Side-chain swaps in a nanobody against a DUF2769 protein

A lone tryptophan, the only one in the chain, marks this largely helical site on a DUF2769 domain-containing protein from Methanomicrobiales. The binder is a 118-residue nanobody (VHH). Every structure and binding outcome here is computed, and none is measured.

Target sequence: MDVFEETIQSLSGKSSVDKAAAIAEMHEKCPCPGCPTYNRCASEAKEKLFCINGRSFMCISDQKTCACPTCGLGQSVGLKNTSFCTRGSEMGQRYEHTIWGTSLLK

Starting nanobody: QVQLQESGGGLVQPGGSLRLSCAASGFTSSFTVDSWVRQAPGEGREWVSSIFWEGGNTYYADSVKGRFTIARDNVKNTLYLLMDSLKSDDTAVYYCARFRFIEKEESWGQGTQVTVSS

Co-folded model of the target and the binder:
């Protein structure tokens, strides 16, 4: 179990209120608004923390320089993937790799 | 322990519509991925669509994109597949599946038959 899996396991062990509070804290600390790929549409919609929440709903479709590899928050939660705002959350990207030839299609 | 039961399959004409349902019992949907997978006679299983934990992120196979919609009702703990513009190629047994990310556990339903006959 890696750092990200430990982070998610810790979140799953919290009450709904405590989990929401923990996610809200990460959302507040999220540096995505400073990323070259981020735009005004996403800012007005208050979209960020894509690594946990998933890809942008409608605002971000084109990736520019991705800042995720240097994200301190992302490093602290053990992210292995990048480009979350256009591709999906860390969990989503890990599951996508599973779908493409492994356990889901038993 | 998750138990899944599909319903809503049937016989439909090309161009028609169906809504499949998957009733789940057991634990919360948090940190799960719910999917529809289909299997046509004599073929392997084909992934159709998935909906991820936050409910806002959905993914579709290219073969169904624009025609099928996956949806989830967290209150009823029920997964849906809305199928429009059905083609004969969509004929298959449709399974729902739930993957629990933390437990590394997959649960599958028994399947529901969809037949598109011209």
């Amino acid at each position: 179990m890696d750092v990200f899996e430990e982070t998610i396991q810790s979140l799953s062990g919290k009450s709904s209120v405590d989990k929401a509070a923990a996610i809200a804290e990460m959302h507040e600390k999220c540096p995505c608004p400073g990323c070259p790929t981020y735009n005004r549409c996403a800012s007005e919609a208050k979209e960020k923390l894509f690594c946990i929440n998933g890809r942008s709903f409608m605002c971000i479709s084109d990736q520019k320089t991705c800042a995720c590899p240097t994200c301190g928050l992302g490093q602290s939660v053990g992210l292995k993937n990048t480009s979350f705002c256009t591709r999906g959350s860390e969990m989503g990207q890990r599951y996508e790799h599973t779908i493409w030839g492994t356990s889901l299609l038993k | 322990q998750v138990q899944l039961q599909e319903s809503g399959g049937g016989l439909v004409q090309p161009g028609g519509s169906l809504r499949l349902s998957c009733a789940a019992s057991g634990f919360t949907s948090s940190f799960t991925v719910d999917s529809w997978v289909r299997q046509a006679p004599g073929e392997g299983r084909e992934w159709v669509s998935s909906i991820f934990w936050e409910g806002g992120n959905t993914y579709y196979a290219d073969s169904v994109k624009g025609r099928f919609t996956i949806a989830r009702d967290n209150v009823k703990n029920t997964l849906y597949l809305l199928m429009d513009s059905l083609k004969s190629d969509d004929t298959a047994v449709y399974y729902c599946a739930r993957f629990r990310f933390i437990e590394k556990e997959e649960s599958w339903g028994q399947g529901t038959q969809v037949t598109v006959s011209s």

Numbering runs sequentially along each chain, with no antibody scheme. Each round makes its swaps on the running best. At first that is the starting nanobody, which cannot be placed reliably on the target.

1. F31W/F101R has a predicted effect that is unfavorable for binding. The binder's CDR1 ring grows, while a CDR3 ring gives way to a flexible, positively charged side chain. Neither design has a trustworthy pose, so contacts cannot explain the loss.

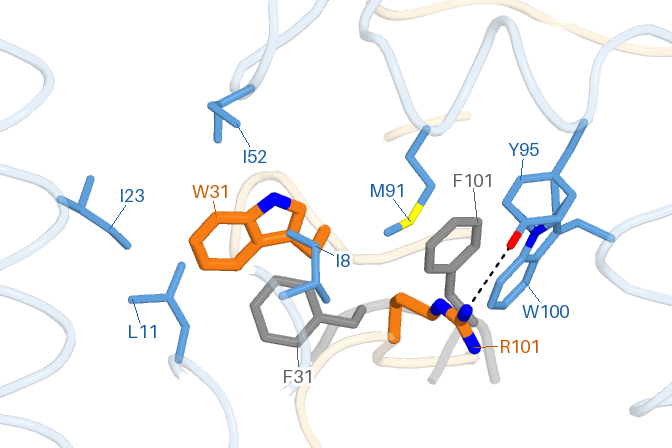
F31W/F101R, with old side chains gray, new ones orange and target residues blue, including Ile8, Met91 and Tyr95. Here and below, any dashes link polar atoms that lie close in one sampled model; some don't hold up in repeat predictions, and the text doesn't count them.

2. With F99I, modelled binding comes out weaker than for the running best. This CDR3 position stays hydrophobic but loses its flat ring. Size or aromatic character may matter here, though the placement is too uncertain to say.

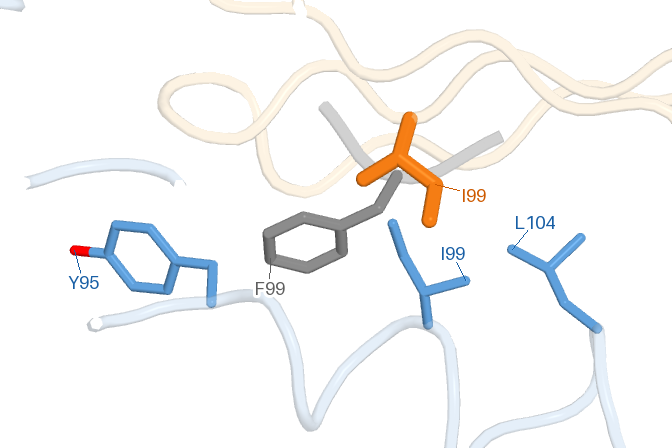
F99I with target Tyr95, Ile99 and Leu104.

3. For the S35F/K104R variant, the predicted affinity declines. A small hydroxyl side chain in CDR1 becomes a bulky ring, while the CDR3 swap keeps its positive charge. The pose remains unsettled, and this round cannot separate the two effects.

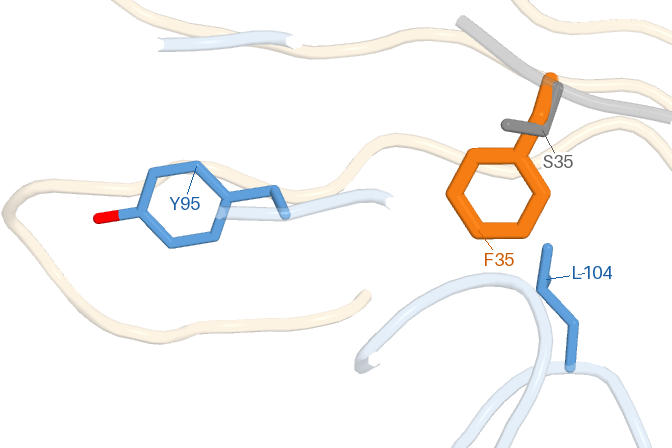
S35F with target Tyr95 and Leu104.

4. Basically, F31Y/N57L pushes computed binding downward. The CDR1 ring gains a hydroxyl, and a CDR2 amide becomes a hydrocarbon side chain that cannot hydrogen bond. No dependable contacts point to either as the cause.

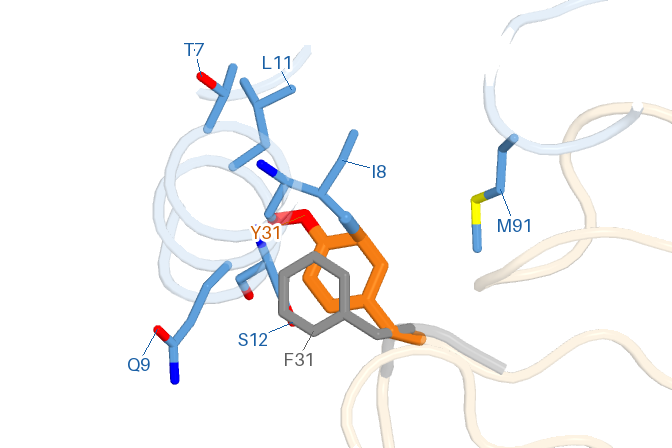
F31Y, with the old binder laid onto the new pose, and target Ile8, Leu11 and Ser12.

5. Against the running best, V33R likely loses on predicted binding. A compact hydrophobic residue in CDR1 becomes long and charged. Burying that charge would be costly, but without a credible pose this is only a guess.

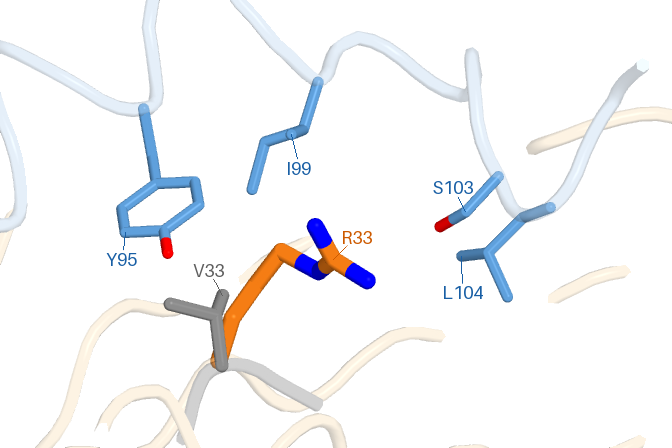
V33R with target Tyr95, Ile99 and Leu104.

6. F31Y/S35R is predicted to render the binder less potent at binding the target. Both swaps make CDR1 more polar, and the docking stays uncertain. Binder Tyr31 has now appeared in two losing pairs, but never alone.

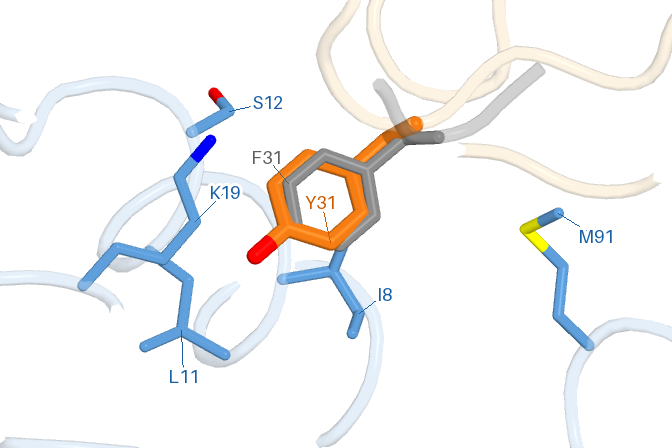
F31Y with target Ile8, Leu11, Ser12 and Lys19.

7. S35F alone has a computed effect that is unfavorable for binding. The ring therefore hurts even without K104R. Binder position 35 may have little room, although no reliable structure confirms it.

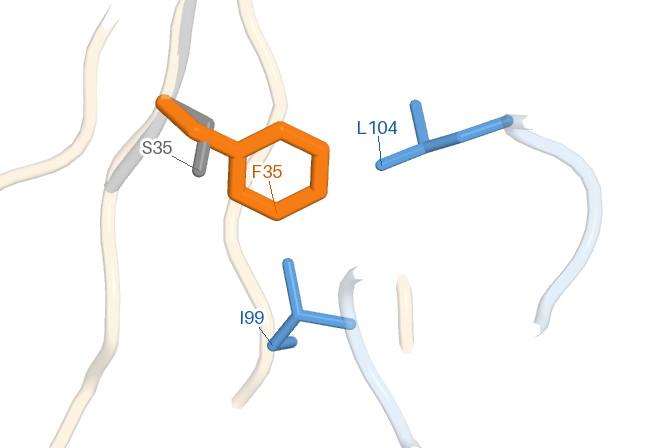
S35F, with the old binder laid onto the new pose, and target Ile99 and Leu104.

8. With V33M/F101Y, predicted binding comes out weaker than for the running best. The CDR1 side chain becomes longer and more flexible, and the CDR3 ring gains a polar tip. The model is too uncertain to show why the pair loses.

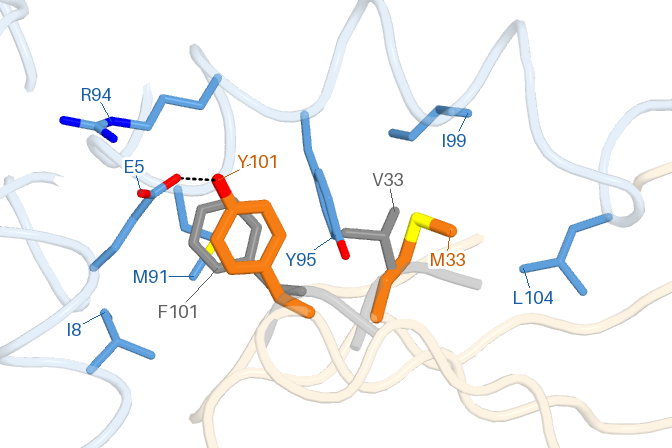
V33M/F101Y with target Glu5, Met91, Arg94 and Tyr95.

9. For the V33W/W53F variant, the modelled affinity declines. CDR1 gains a large indole while CDR2 trades one for a smaller ring. Redistributing aromatic bulk this way still yields no convincing pose.

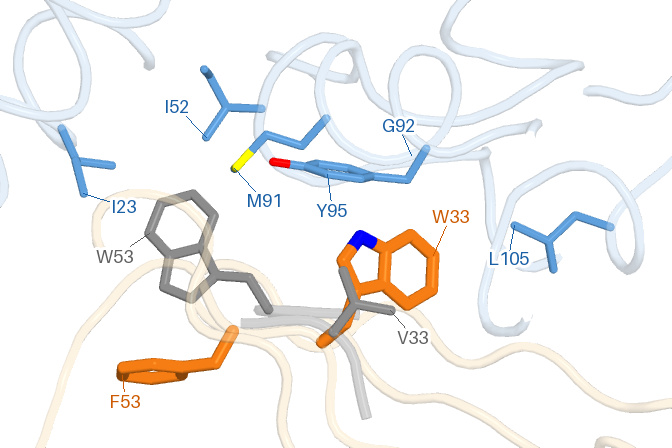
V33W/W53F with target Ile23, Ile52, Met91 and Tyr95.

10. Basically, V33L/F101M pushes predicted binding downward. Both binder positions remain hydrophobic, which suggests that shape matters at one or both, but there are no firm contacts to check.

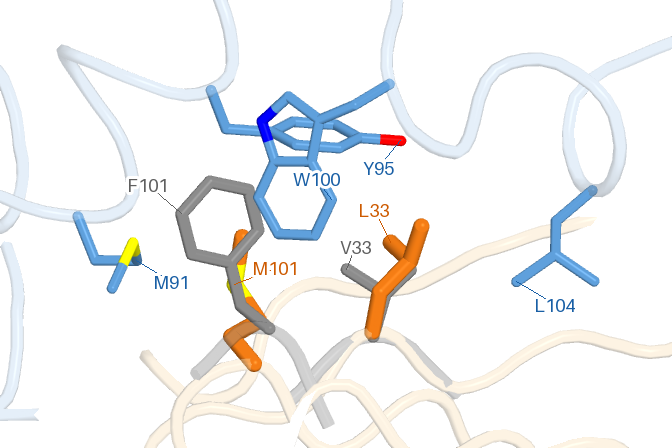
V33L/F101M, with the old binder laid onto the new pose, and target Met91, Tyr95 and Trp100.

11. Against the running best, I102G likely loses on computed binding. Glycine removes a hydrophobic side chain and loosens the CDR3 backbone. Either could hurt, and the unresolved pose leaves the question open.

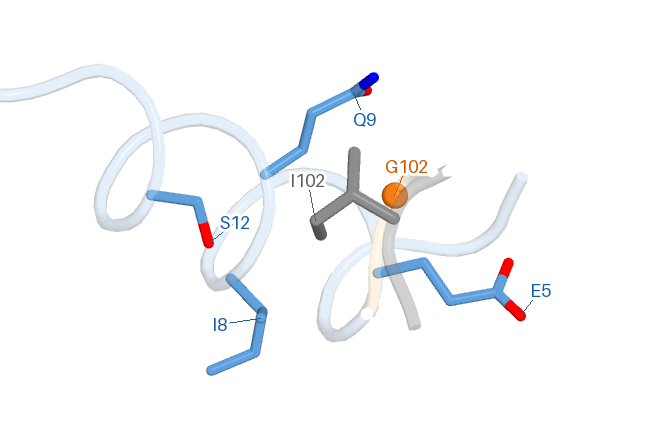
I102G with target Glu5, Ile8, Gln9 and Ser12.

12. V33W alone is expected to make the binder less potent at binding the target. Again there is no secure pose. Every replacement for binder Val33 has been larger and has lost, alone or paired, hinting at a preference for a compact residue.

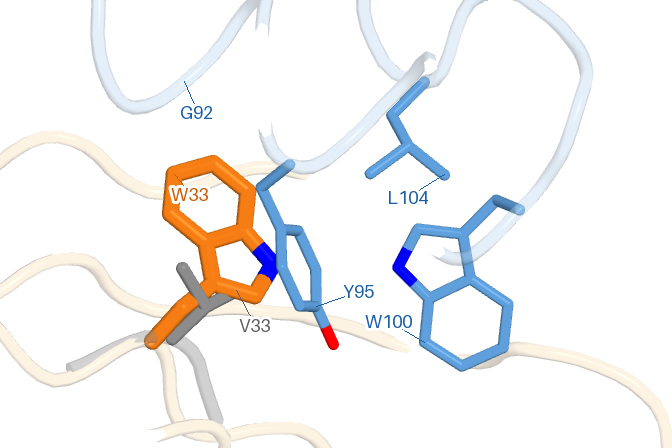
V33W with target Gly92, Tyr95, Trp100 and Leu104.

13. F99W has a predicted effect that is strongly favorable for binding. The nanobody now takes a well-defined pose, with its CDR3 Trp99 lying against target Met91, Tyr95 and Ile99. These residues follow one another along a helix face, and a broad indole plausibly spans them better than phenylalanine does. That also fits the loss with the smaller isoleucine. This variant becomes the running best.

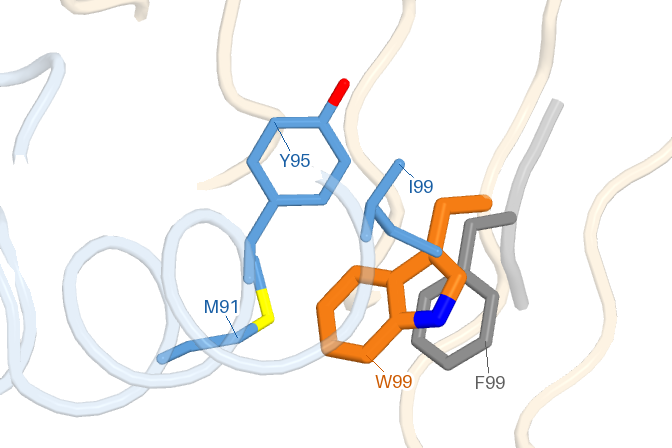
F99W with target Met91, Tyr95 and Ile99.

14. With Y59N/I102P, modelled binding comes out far stronger than for the running best. In CDR2, Tyr59 rests on target Arg55 and Leu105 and hydrogen bonds to the Arg87 backbone. Asn59 keeps the Leu105 contact and hydrogen bonds to Arg55 instead. In CDR3, Ile102 meets target Ile8 and Gln9, whereas Pro102 meets Glu5 and Gln9. Binder Trp99 also gains target Arg94 and Thr98. Proline may steady the loop, consistent with glycine's loss, but neither swap is tested alone. Both carry forward.

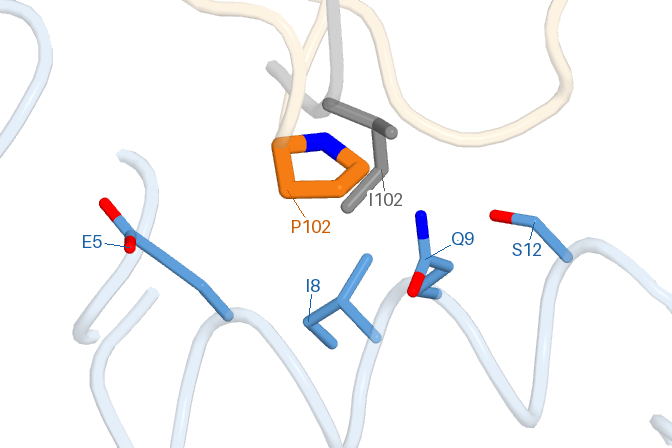
I102P with target Glu5, Ile8, Gln9 and Ser12.

15. For the S50Y/F52L variant, the predicted affinity improves greatly. In CDR2, Ser50 only grazes target Tyr95, while Tyr50 nestles against Tyr95, Glu96, Leu104 and Leu105 and hydrogen bonds to Glu96. Binder Phe52 sits on target Gly92, while Leu52 lightly brushes Ile52, Asn53, Gly54, Ser89, Met91 and Gly92. Binder Val33, Glu54 and Asn57 gain contacts with target Met91, Lys19 and Asn53, respectively. Tyrosine may fill a gap as leucine lets the loop settle, though the credit belongs to the pair. Both are kept.

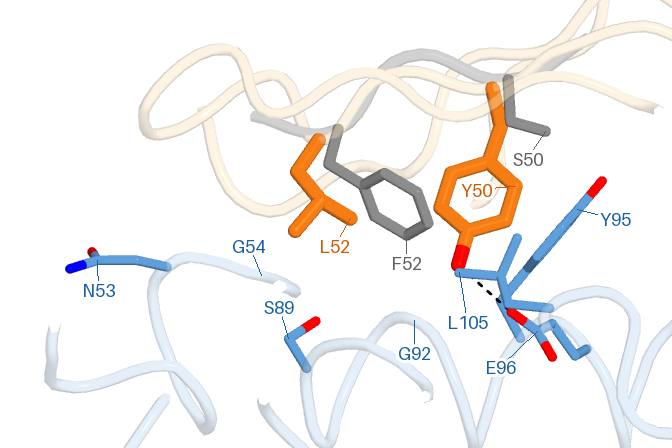
S50Y/F52L with target Asn53, Gly92, Tyr95, Glu96 and Leu105.

16. Basically, L52Y pushes computed binding sharply downward. In place of leucine's light touch, binder Tyr52 presses on target Asn53, Gly54, Ser89 and Met91, hydrogen bonding to Ser89 and the backbone of Asn53 and Gly54. Those added contacts do not explain a loss. However, binder Glu54 loses target Ile23, so the ring may displace CDR2, which would fit the earlier gain when Phe52 is replaced. Leu52 stays.

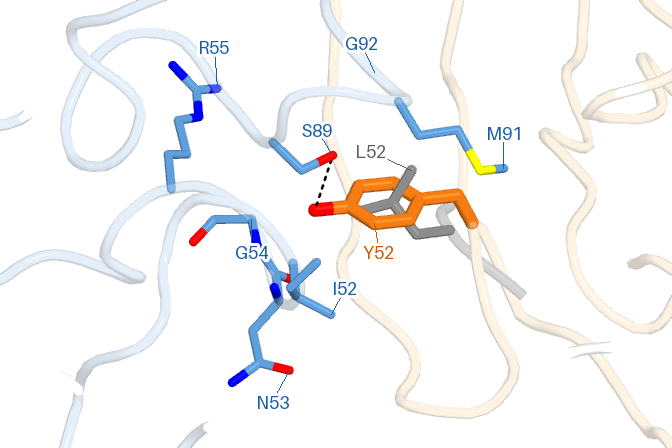
L52Y with target Asn53, Gly54, Ser89 and Met91.

17. Against the running best, N57F/P102S likely loses on predicted binding, by a wide margin. Binder Asn57 contacts target Asn53 and Gly54 and hydrogen bonds to the Arg55 backbone, but Phe57 keeps only Asn53. Binder Pro102 lies against target Met1, Glu5 and Gln9, whereas Ser102 merely skims Ile8 and Ser12. Binder Glu54 also loses its salt bridge to target Lys19 and its packing against Lys19 and Ile23. Either swap could be responsible, and neither is kept.

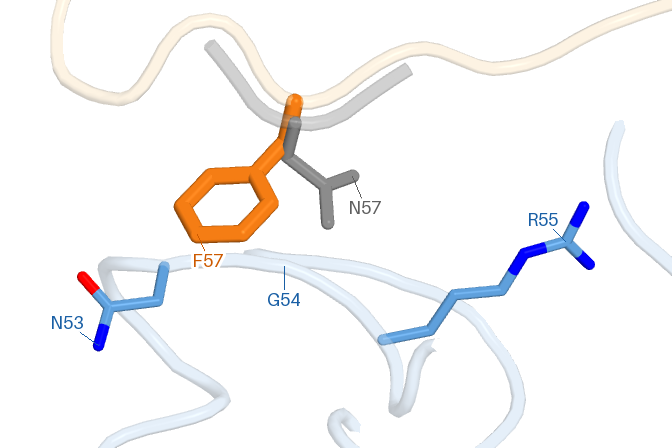
N57F with target Asn53, Gly54 and Arg55.

18. T32M/S35V is predicted to leave the binder far less potent at binding the target. In CDR1, position 32 hardly reaches target Met91 with either side chain. Val35 touches target Tyr95 but cannot make serine's hydrogen bond to it. The contacts that binder Val33, Glu54 and Asn57 gain in round 15 also disappear. The lost hydroxyl or added bulk at position 35 is a plausible cause, though Met32 may contribute. Both swaps are dropped.

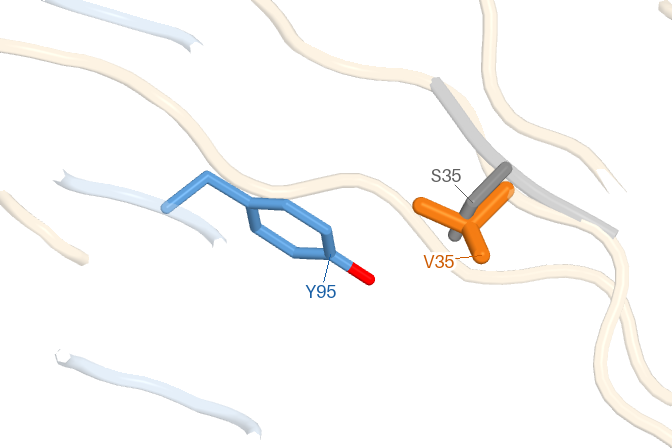
S35V with target Tyr95.

The highest-ranked design is the round 15 variant, carrying S50Y/F52L/Y59N/F99W/I102P. It has a confidently modelled interface and is predicted to bind far better than the start.

Final nanobody: QVQLQESGGGLVQPGGSLRLSCAASGFTSSFTVDSWVRQAPGEGREWVSYILWEGGNTNYADSVKGRFTIARDNVKNTLYLLMDSLKSDDTAVYYCARWRFPEKEESWGQGTQVTVSS

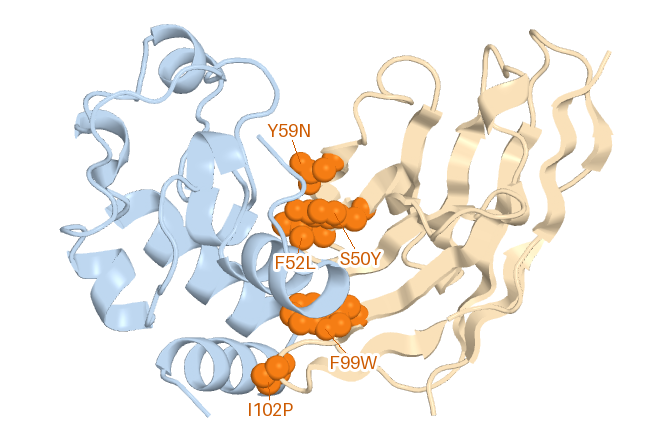
The whole final complex, with the target pale blue, the binder pale orange and side chains that differ from the start as orange spheres.

For this target, the predictions favor large aromatics around its Tyr95. Binder Trp99 covers target Arg94, Tyr95, Thr98 and Ile99 and is the one gain traced to a single swap, while binder Tyr50 combines ring packing with a hydrogen bond to target Glu96. The binder's Phe31 and Phe101 flank target Ile8, its Pro102 meets the same N-terminal helix, and its framework Val37 and Trp47 cover target Trp100.

Around that hydrophobic core, the models favor specific polar partners. Binder Ser35 hydrogen bonds to target Tyr95, and binder Asn57 and Asn59 to target Arg55. Binder Glu54 and Lys104 form salt bridges with target Lys19 and Glu5, respectively.

In the binder, the predictions argue against bulky residues at 33 and 35, tyrosine at 52, a smaller side chain at 99 and glycine at 102. Replacing Phe31, Asn57, Phe101 or Pro102 also looks unpromising, though that evidence comes only from paired swaps.